# Mutations in a nanobody directed at a winged helix protein

The target was a bacterial winged helix DNA-binding domain-containing protein.

Target sequence: MEINTIPEAFQTKLRLAVLSALLTGTKSFKELKTITSATDGNLGIQLNKLSEMEYLTIEKAFVNNKPQTTYTLTEFGRKQFKEYVELLESLLSSSE

Starting nanobody sequence: EVQLVESGGGLVQAGGSLRLSCVASGITLEDDLVAWYRQPPGNERDWVATIFRRVIFYADSVKGRFTVSRDNAKNTLYLQMNSLEPEDTATYYCWDPDNRIWGQGTLVTVSS

The predicted pose of the binder on its target:
């Protein structure tokens, strides 16, 4: 990953917050709302956009016999996020 | 085999501070993504912070009060907790999602 090719998925605060939260495992909409402090509408829009970019998958699951929507980082999304962090570190090391 | 062992928990008064440690074996913490989670009594585990390389992410509820650091020579992750509140009472865990390993946890109790 190079600085002039950073994917759109990393270019907003909310998208970065969502992706970083999913690094540690699958989360529900409610969990992501709590972690990001985002509004329902904005969070929902961004989750759908990240899914369209293939960074996460959206799945129905049952928790205590209730259906809920869960979100999981794809292997592509996980790899891209780790590469983004490595790019940032590389730029810091180069500057000094 | 990968192991994560937390320590440093205890009883502290509101406004106080504690420093938790997570000692790793079988992995190199510098290379891995590792997170702090906490489980308040009777509740689910909540994410606290994640470190990968030199980048650290915090939950909004702990920003400005908690600080993560890593000692690569000791292969140890730290959580410095300041300005503790009764709501911070929980069992605190290290989590390595790539290896799917939890530590055993260390209990922090904050009294008012």
């Amino acid at each position: 990953m190079e600085i002039n090719t950073i994917p759109e998925a990393f270019q907003t605060k909310l998208r970065l917050a969502v992706l970083s939260a999913l690094l540690t495992g699958t989360k529900s909409f409610k969990e992501l709302k709590t972690i990001t402090s985002a509004t329902d509408g904005n969070l929902g829009i961004q989750l759908n956009k990240l899914s369209e970019m293939e960074y996460l998958t959206i799945e129905k699951a049952f928790v205590n016999n209730k259906p809920q929507t869960t979100y999981t980082l794809t292997e592509f999304g996980r790899k891209q996020f780790k590469e983004y962090v490595e790019l940032l570190e590389s730029l810091l090391s180069s500057s000094e | 085999e990968v192991q994560l062992v937390e320590s440093g928990g205890g009883l502290v008064q509101a406004g106080g501070s504690l420093r938790l440690s997570c000692v790793a074996s079988g992995i190199t913490l510098e290379d891995d993504l590792v997170a702090w989670y906490r489980q308040p009594p009777g509740n689910e585990r909540d994410w606290v912070a994640t470190i990968f390389r030199r980048v650290i992410f915090y939950a909004d509820s702990v920003k400005g009060r908690f600080t993560v650091s890593r000692d690569n020579a000791k292969n140890t992750l730290y959580l410095q907790m300041n300005s503790l509140e009764p709501e911070d009472t929980a069992t605190y865990y290290c989590w390595d999602p790539d290896n799917r390993i939890w530590g055993q946890g260390t209990l922090v109790t904050v009294s008012s």

All structures and binding effects here were computed, and experiments might show otherwise.

## Candidate 1: p.Pro97Ile

Replacing Pro97 in the nanobody's CDR3 (numbered sequentially along the chain) with isoleucine decreased predicted affinity. Proline had rested against target Thr24, whereas isoleucine could not be placed reliably, leaving the cause uncertain. The starting sequence remained the working design.

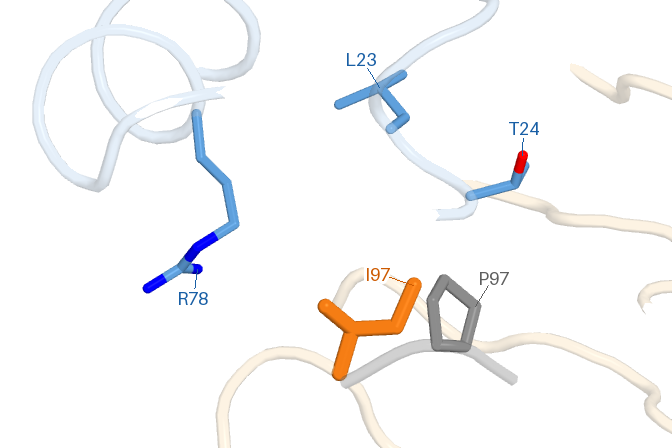
The p.Pro97Ile mutation, with the old side chain in gray, the new one in orange, and target Leu23, Thr24 and Arg78 in blue. Only one of the repeated predictions is pictured each time, with dashes for its possible hydrogen bonds; the text counts only contacts that most of the models share.

## Candidate 2: p.Phe52Tyr

The CDR2 mutation p.Phe52Tyr was predicted to be advantageous. Tyrosine preserved the ring's packing against Lys82 and Val85 on a target helix, and its hydroxyl added a hydrogen bond to target Glu86. Nanobody Ala35 also came to touch target Thr24. Gaining a polar bond without sacrificing packing probably explained the benefit, and Tyr52 was carried forward.

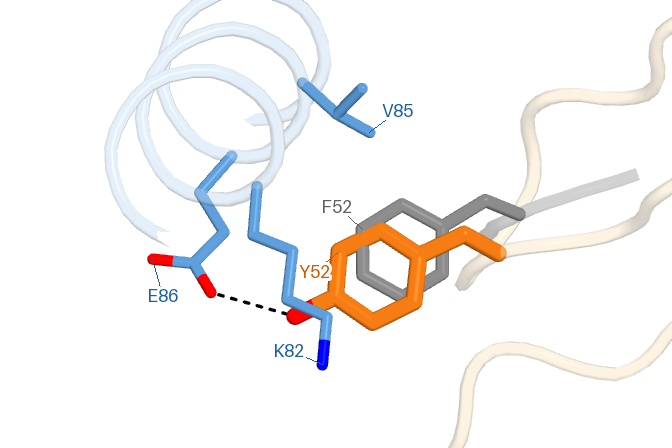
The p.Phe52Tyr mutation beside target Lys82, Val85 and Glu86.

## Candidate 3: p.Phe57Leu

With p.Phe57Leu in CDR2, the modelled interaction got weaker. Phenylalanine had lain against target Ser20 and Phe81. The smaller leucine may have fitted this surface less well in the design as it then stood, but its position was too uncertain to tell. Phe57 stayed.

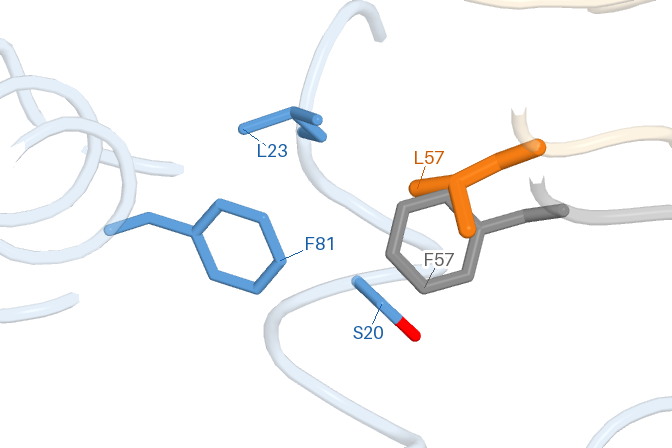
The p.Phe57Leu mutation with target Ser20, Leu23 and Phe81.

## Candidate 4: p.Pro97Arg

Arginine at CDR3 position 97 scored below the working design. A compact, rigid residue touching target Thr24 gave way to a long, charged one with no dependable placement, so no new contacts could be interpreted. The mutation was not adopted.

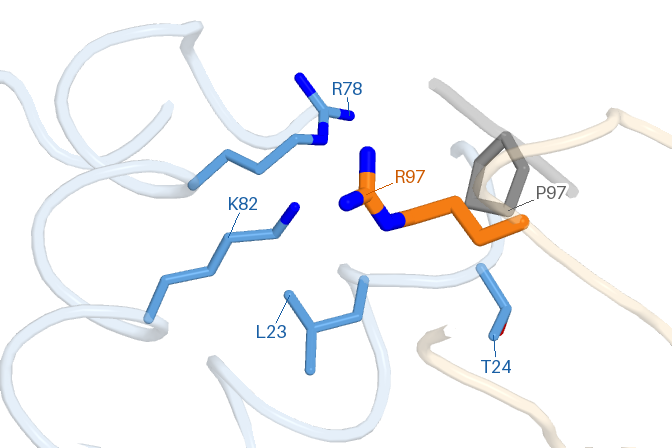
The p.Pro97Arg mutation near target Leu23, Thr24, Arg78 and Lys82.

## Candidate 5: p.Leu33Ile/p.Arg54Phe

Combining p.Leu33Ile in CDR1 with p.Arg54Phe in CDR2 increased predicted affinity. Ile33 kept leucine's contact with target Leu23 and also reached target Lys82. Arg54 had engaged target Glu89 through packing, a salt bridge and a backbone hydrogen bond; Phe54 instead lay across target Leu88, Glu89 and Leu92. Nanobody Arg53 gained contact with target Val85.

Covering nonpolar surface may have outweighed the lost polar bonds, since exposed salt bridges compete with water. Neither mutation could be credited separately, and both entered the working design.

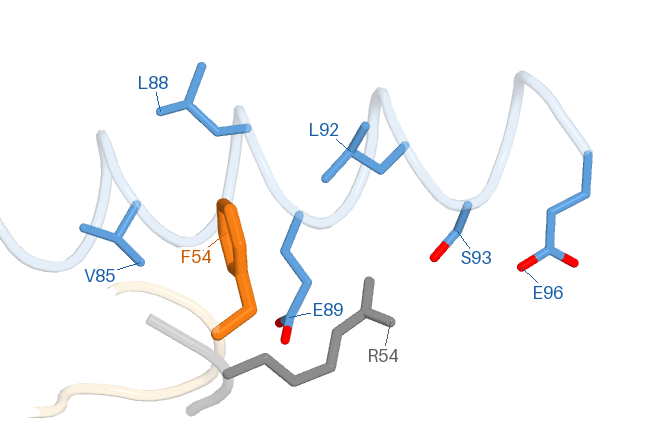
The p.Arg54Phe mutation with target residues including Val85, Leu88, Glu89 and Leu92.

## Candidate 6: p.Tyr52Trp/p.Phe57Gln

The CDR2 pair p.Tyr52Trp/p.Phe57Gln was inferior by the score. Trp52 still touched target Lys82 and Val85 and added Leu23, but lacked tyrosine's bond to Glu86. Gln57 packed against target Ser20 and hydrogen-bonded to it, but gave up target Phe81.

Elsewhere, nanobody Tyr37 and Asp60 lost hydrogen bonds to target Lys27 and Ser37, respectively, and nanobody Phe54 left target Leu92. The losses apparently outweighed the gains, and both mutations were discarded.

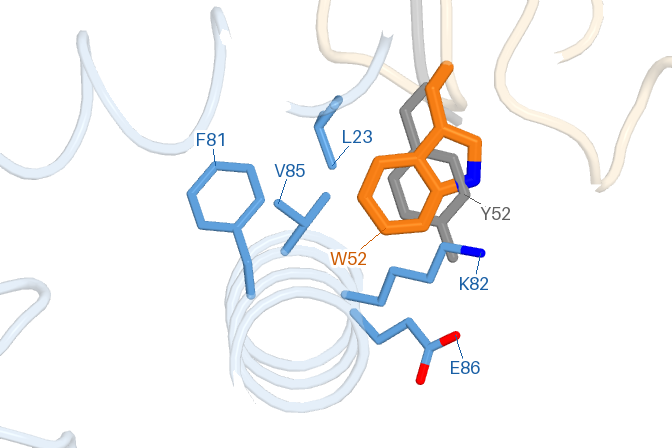
The p.Tyr52Trp mutation among target Leu23, Phe81, Lys82, Val85 and Glu86.

## Candidate 7: p.Pro97Arg

In the working design that now carried Ile33 and Phe54, p.Pro97Arg was predicted to be tolerated, scoring about the same. In place of proline's contact with target Thr24, arginine packed against target Leu23 and Arg78 and hydrogen-bonded to the Leu23 backbone. It also brought its positive charge near that of Arg78.

Nanobody Asp31 gained a backbone hydrogen bond to target Lys82, and nanobody Trp47 reached target Thr24. However, nanobody Ile33 lost target Leu23, and nanobody Tyr37 traded its bonds to target Thr24 and Lys27 for bonding to the Thr24 backbone. These changes seemed to cancel, and Pro97 was retained.

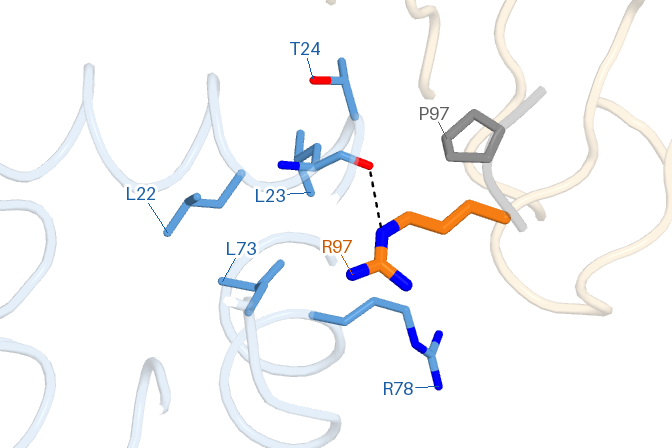
The p.Pro97Arg mutation with target Leu22, Leu23, Thr24, Leu73 and Arg78.

## Candidate 8: p.Tyr52Gln/p.Phe54Ile

The mutations p.Tyr52Gln/p.Phe54Ile were predicted to be severely damaging together. They removed two CDR2 rings that had covered the target from Lys82 to Leu92, and neither replacement had a well-defined position. Loss of broad aromatic packing was a plausible cause, although the blame could not be divided. Neither was kept.

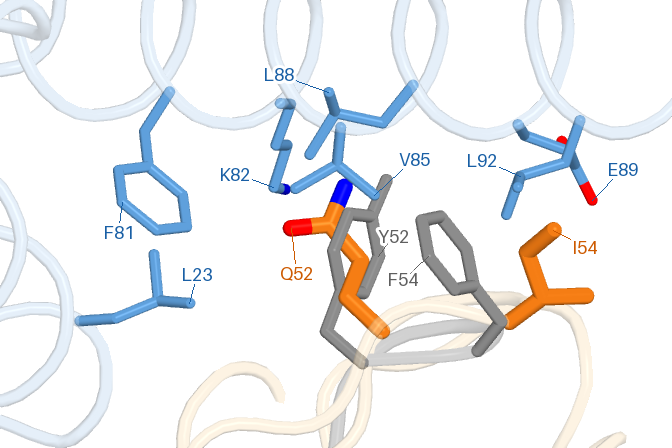
The p.Tyr52Gln/p.Phe54Ile pair with target residues including Lys82, Val85, Leu88, Glu89 and Leu92.

## Candidate 9: p.Tyr52Phe/p.Phe54Arg

Restoring the original CDR2 residues through p.Tyr52Phe/p.Phe54Arg decreased predicted affinity. Phe52 still met target Lys82 and Val85 but had no hydroxyl for Glu86. Arg54 regained the salt bridge to target Glu89 and hydrogen-bonded to Ser93, while abandoning Leu88 and Leu92. Nanobody Arg53 also lost target Val85. Arginine's polar contacts apparently did not repay the combined losses, so Tyr52 and Phe54 remained.

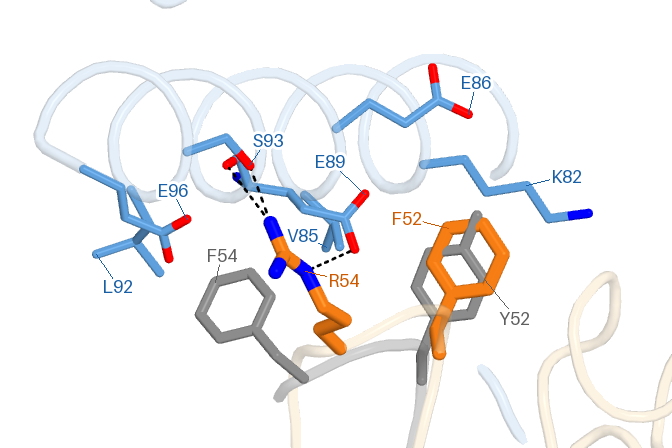
The p.Tyr52Phe/p.Phe54Arg pair with target residues including Lys82, Val85, Glu86, Glu89 and Ser93.

## Candidate 10: p.Ile33Met

Methionine at CDR1 position 33 scored below isoleucine. Both touched target Leu23 and Lys82, so the contacts did not explain the difference. Holding the more flexible methionine in place may have cost more entropy. Ile33 was kept.

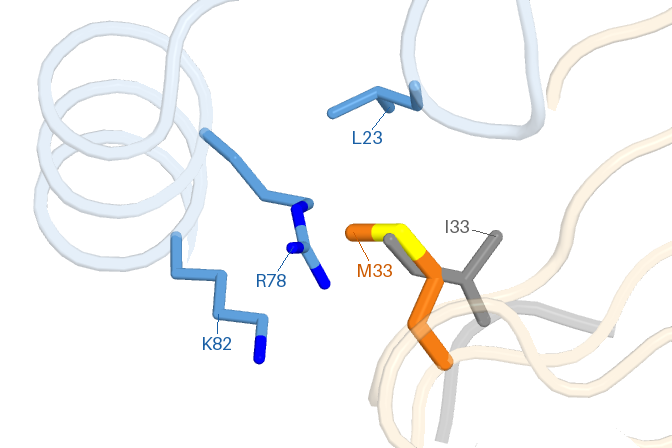
The p.Ile33Met mutation beside target Leu23, Arg78 and Lys82.

## Candidate 11: p.Phe54Arg/p.Pro97Met

With p.Phe54Arg in CDR2 and p.Pro97Met in CDR3, the modelled interaction became much weaker. Phe54 had covered target Leu88, Glu89 and Leu92, and Pro97 had met target Thr24. Neither new side chain could be located with confidence. Disturbing two separate patches may have unsettled the whole interface, and the pair was dropped.

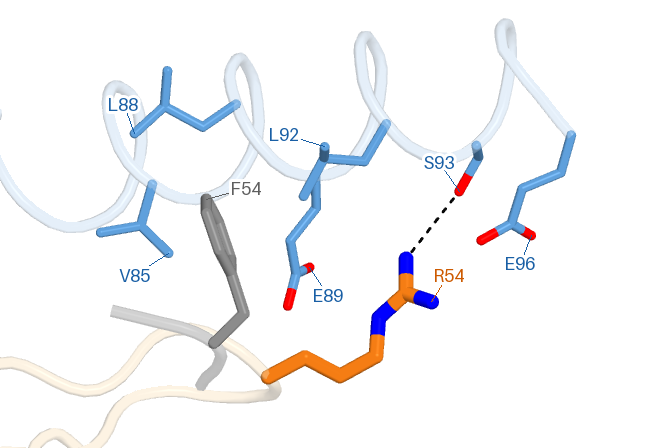
The p.Phe54Arg mutation with target residues including Val85, Leu88, Glu89 and Leu92.

## Candidate 12: p.Thr50Ser

The CDR2 mutation p.Thr50Ser was predicted to be damaging. Threonine had packed against target Thr24, whereas serine, lacking its methyl group, only grazed it. This suggested that a little nonpolar bulk mattered here. The working design was unchanged.

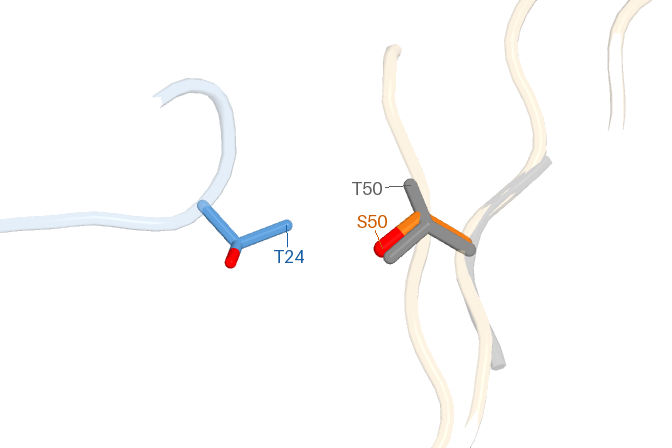
The p.Thr50Ser mutation next to target Thr24.

## Candidate 13: p.Phe54Tyr/p.Phe57Leu

The CDR2 combination p.Phe54Tyr/p.Phe57Leu scored far below the working design. It added a hydroxyl to the ring facing target Leu88, Glu89 and Leu92, and removed the ring facing target Ser20 and Phe81. The new contacts were unresolved. Because Leu57 had already been unfavorable alone, the decrease could not simply be assigned to Tyr54. Both were set aside.

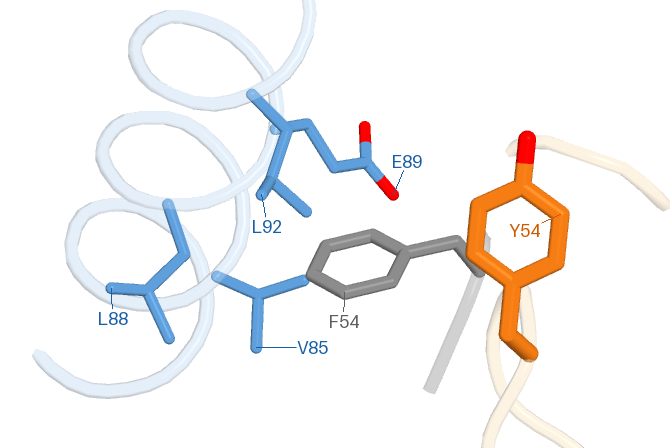
The p.Phe54Tyr mutation near target Val85, Leu88, Glu89 and Leu92.

## Candidate 14: p.Thr50Pro/p.Pro97Arg

The candidate joining p.Thr50Pro in CDR2 to p.Pro97Arg in CDR3 was superior by the score. Pro50 kept threonine's contact with target Thr24 and added Leu23. Arg97 again exchanged target Thr24 for packing against Leu23 and Arg78 and a bond to the Leu23 backbone, despite the nearby like charge.

Nanobody Asp31 and Tyr37 changed their hydrogen bonds as in candidate 7. Nanobody Ile33 gained target Arg78, while nanobody Phe57 lost target Phe81. Since Arg97 alone had been neutral in the same working design, Pro50 appeared to make the difference, perhaps by fitting its compact ring against Leu23. Whether it would help without Arg97 was untested. Both were carried forward.

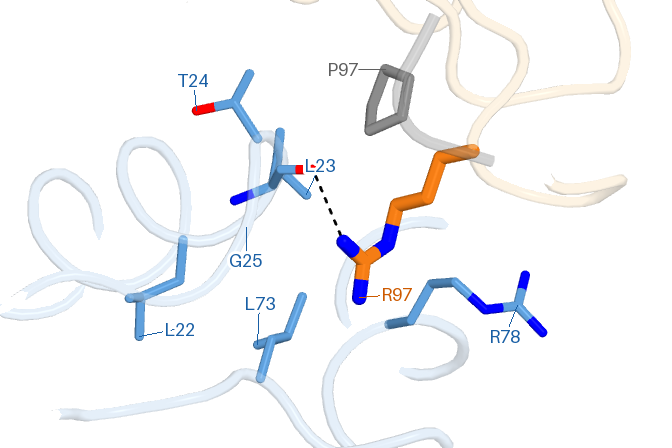
The p.Pro97Arg mutation with target residues including Leu23, Thr24, Gly25 and Arg78.

## Candidate 15: p.Phe57Leu

Introduced alongside Pro50 and Arg97, p.Phe57Leu made the modelled interaction stronger. By then, Phe57 lay against target Ser20, Ala21 and Ile35, and leucine touched the same residues, so the contacts alone did not explain the gain. Unlike in candidates 3 and 13, however, there was no contact with target Phe81 left to lose, and the altered site may have suited a smaller aliphatic group. Leu57 joined the working design.

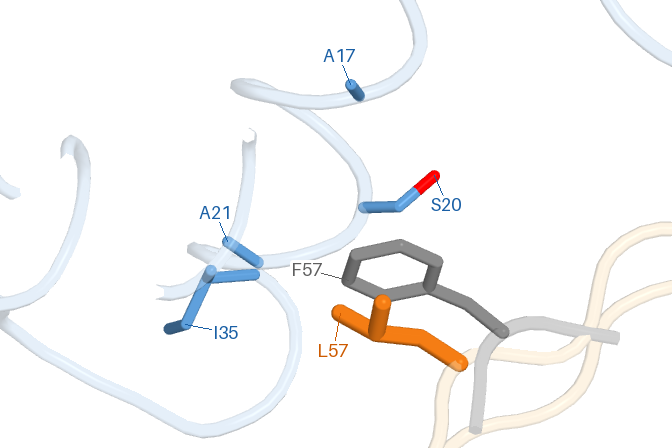
The p.Phe57Leu mutation among target Ala17, Ser20, Ala21 and Ile35.

## Candidate 16: p.Pro50Gln/p.Tyr52Lys

With p.Pro50Gln/p.Tyr52Lys in CDR2, predicted affinity decreased sharply. Pro50 had fitted against target Leu23 and Thr24, while Tyr52 had touched target Phe81, Lys82, Val85 and Glu86, hydrogen-bonding to the last. Neither replacement was reliably positioned. Flexible polar chains probably substituted poorly for these rings, and the pair was rejected.

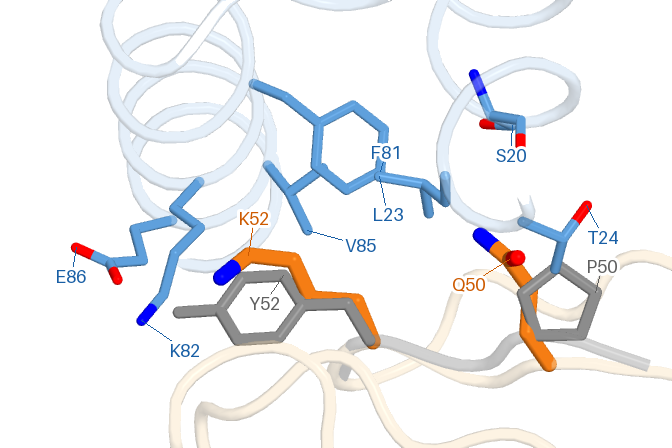
The p.Pro50Gln/p.Tyr52Lys variant laid onto the earlier design's pose, with target residues including Leu23, Thr24, Phe81, Lys82, Val85 and Glu86.

## The resulting design

The best design overall was candidate 15, carrying p.Leu33Ile/p.Thr50Pro/p.Phe52Tyr/p.Arg54Phe/p.Phe57Leu/p.Pro97Arg. It scored far above the starting nanobody, and its interface was predicted with moderate confidence.

Final nanobody sequence: EVQLVESGGGLVQAGGSLRLSCVASGITLEDDIVAWYRQPPGNERDWVAPIYRFVILYADSVKGRFTVSRDNAKNTLYLQMNSLEPEDTATYYCWDRDNRIWGQGTLVTVSS

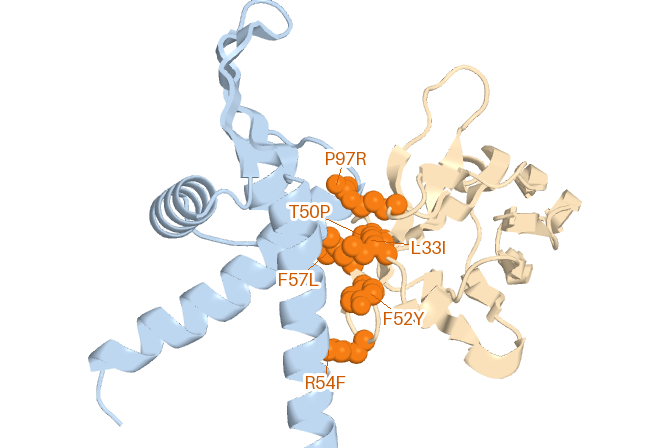
The whole final complex, with the target in pale blue, the nanobody in pale orange and side chains that differ from the start as orange spheres.

Along the target helix spanning Arg78 to Glu89, the predictions favored aromatic packing supported by polar bonds. Nanobody Tyr52 supplied both a ring and a hydroxyl for target Glu86, while nanobody Phe54 covered target Val85, Leu88 and Glu89. Nanobody Arg53 formed a salt bridge with target Glu89, and nanobody Asp98 with target Arg78 and Lys82, although neither position was varied.

Around target Leu23 and Thr24, the predictions favored compact nonpolar nanobody residues: isoleucine over methionine at position 33, and proline at 50 accompanied by Arg97, which bonded to the target backbone. Position 57 suited a hydrophobic residue, phenylalanine while it reached target Phe81 and leucine once it no longer did.

The changes to avoid, by these predictions, were trimming position 50 to serine and combinations that replaced the rings at 50, 52 or 54 with flexible polar chains. Preferences at positions 57 and 97 depended on the rest of the nanobody, so mutations there merited another test after the interface changed.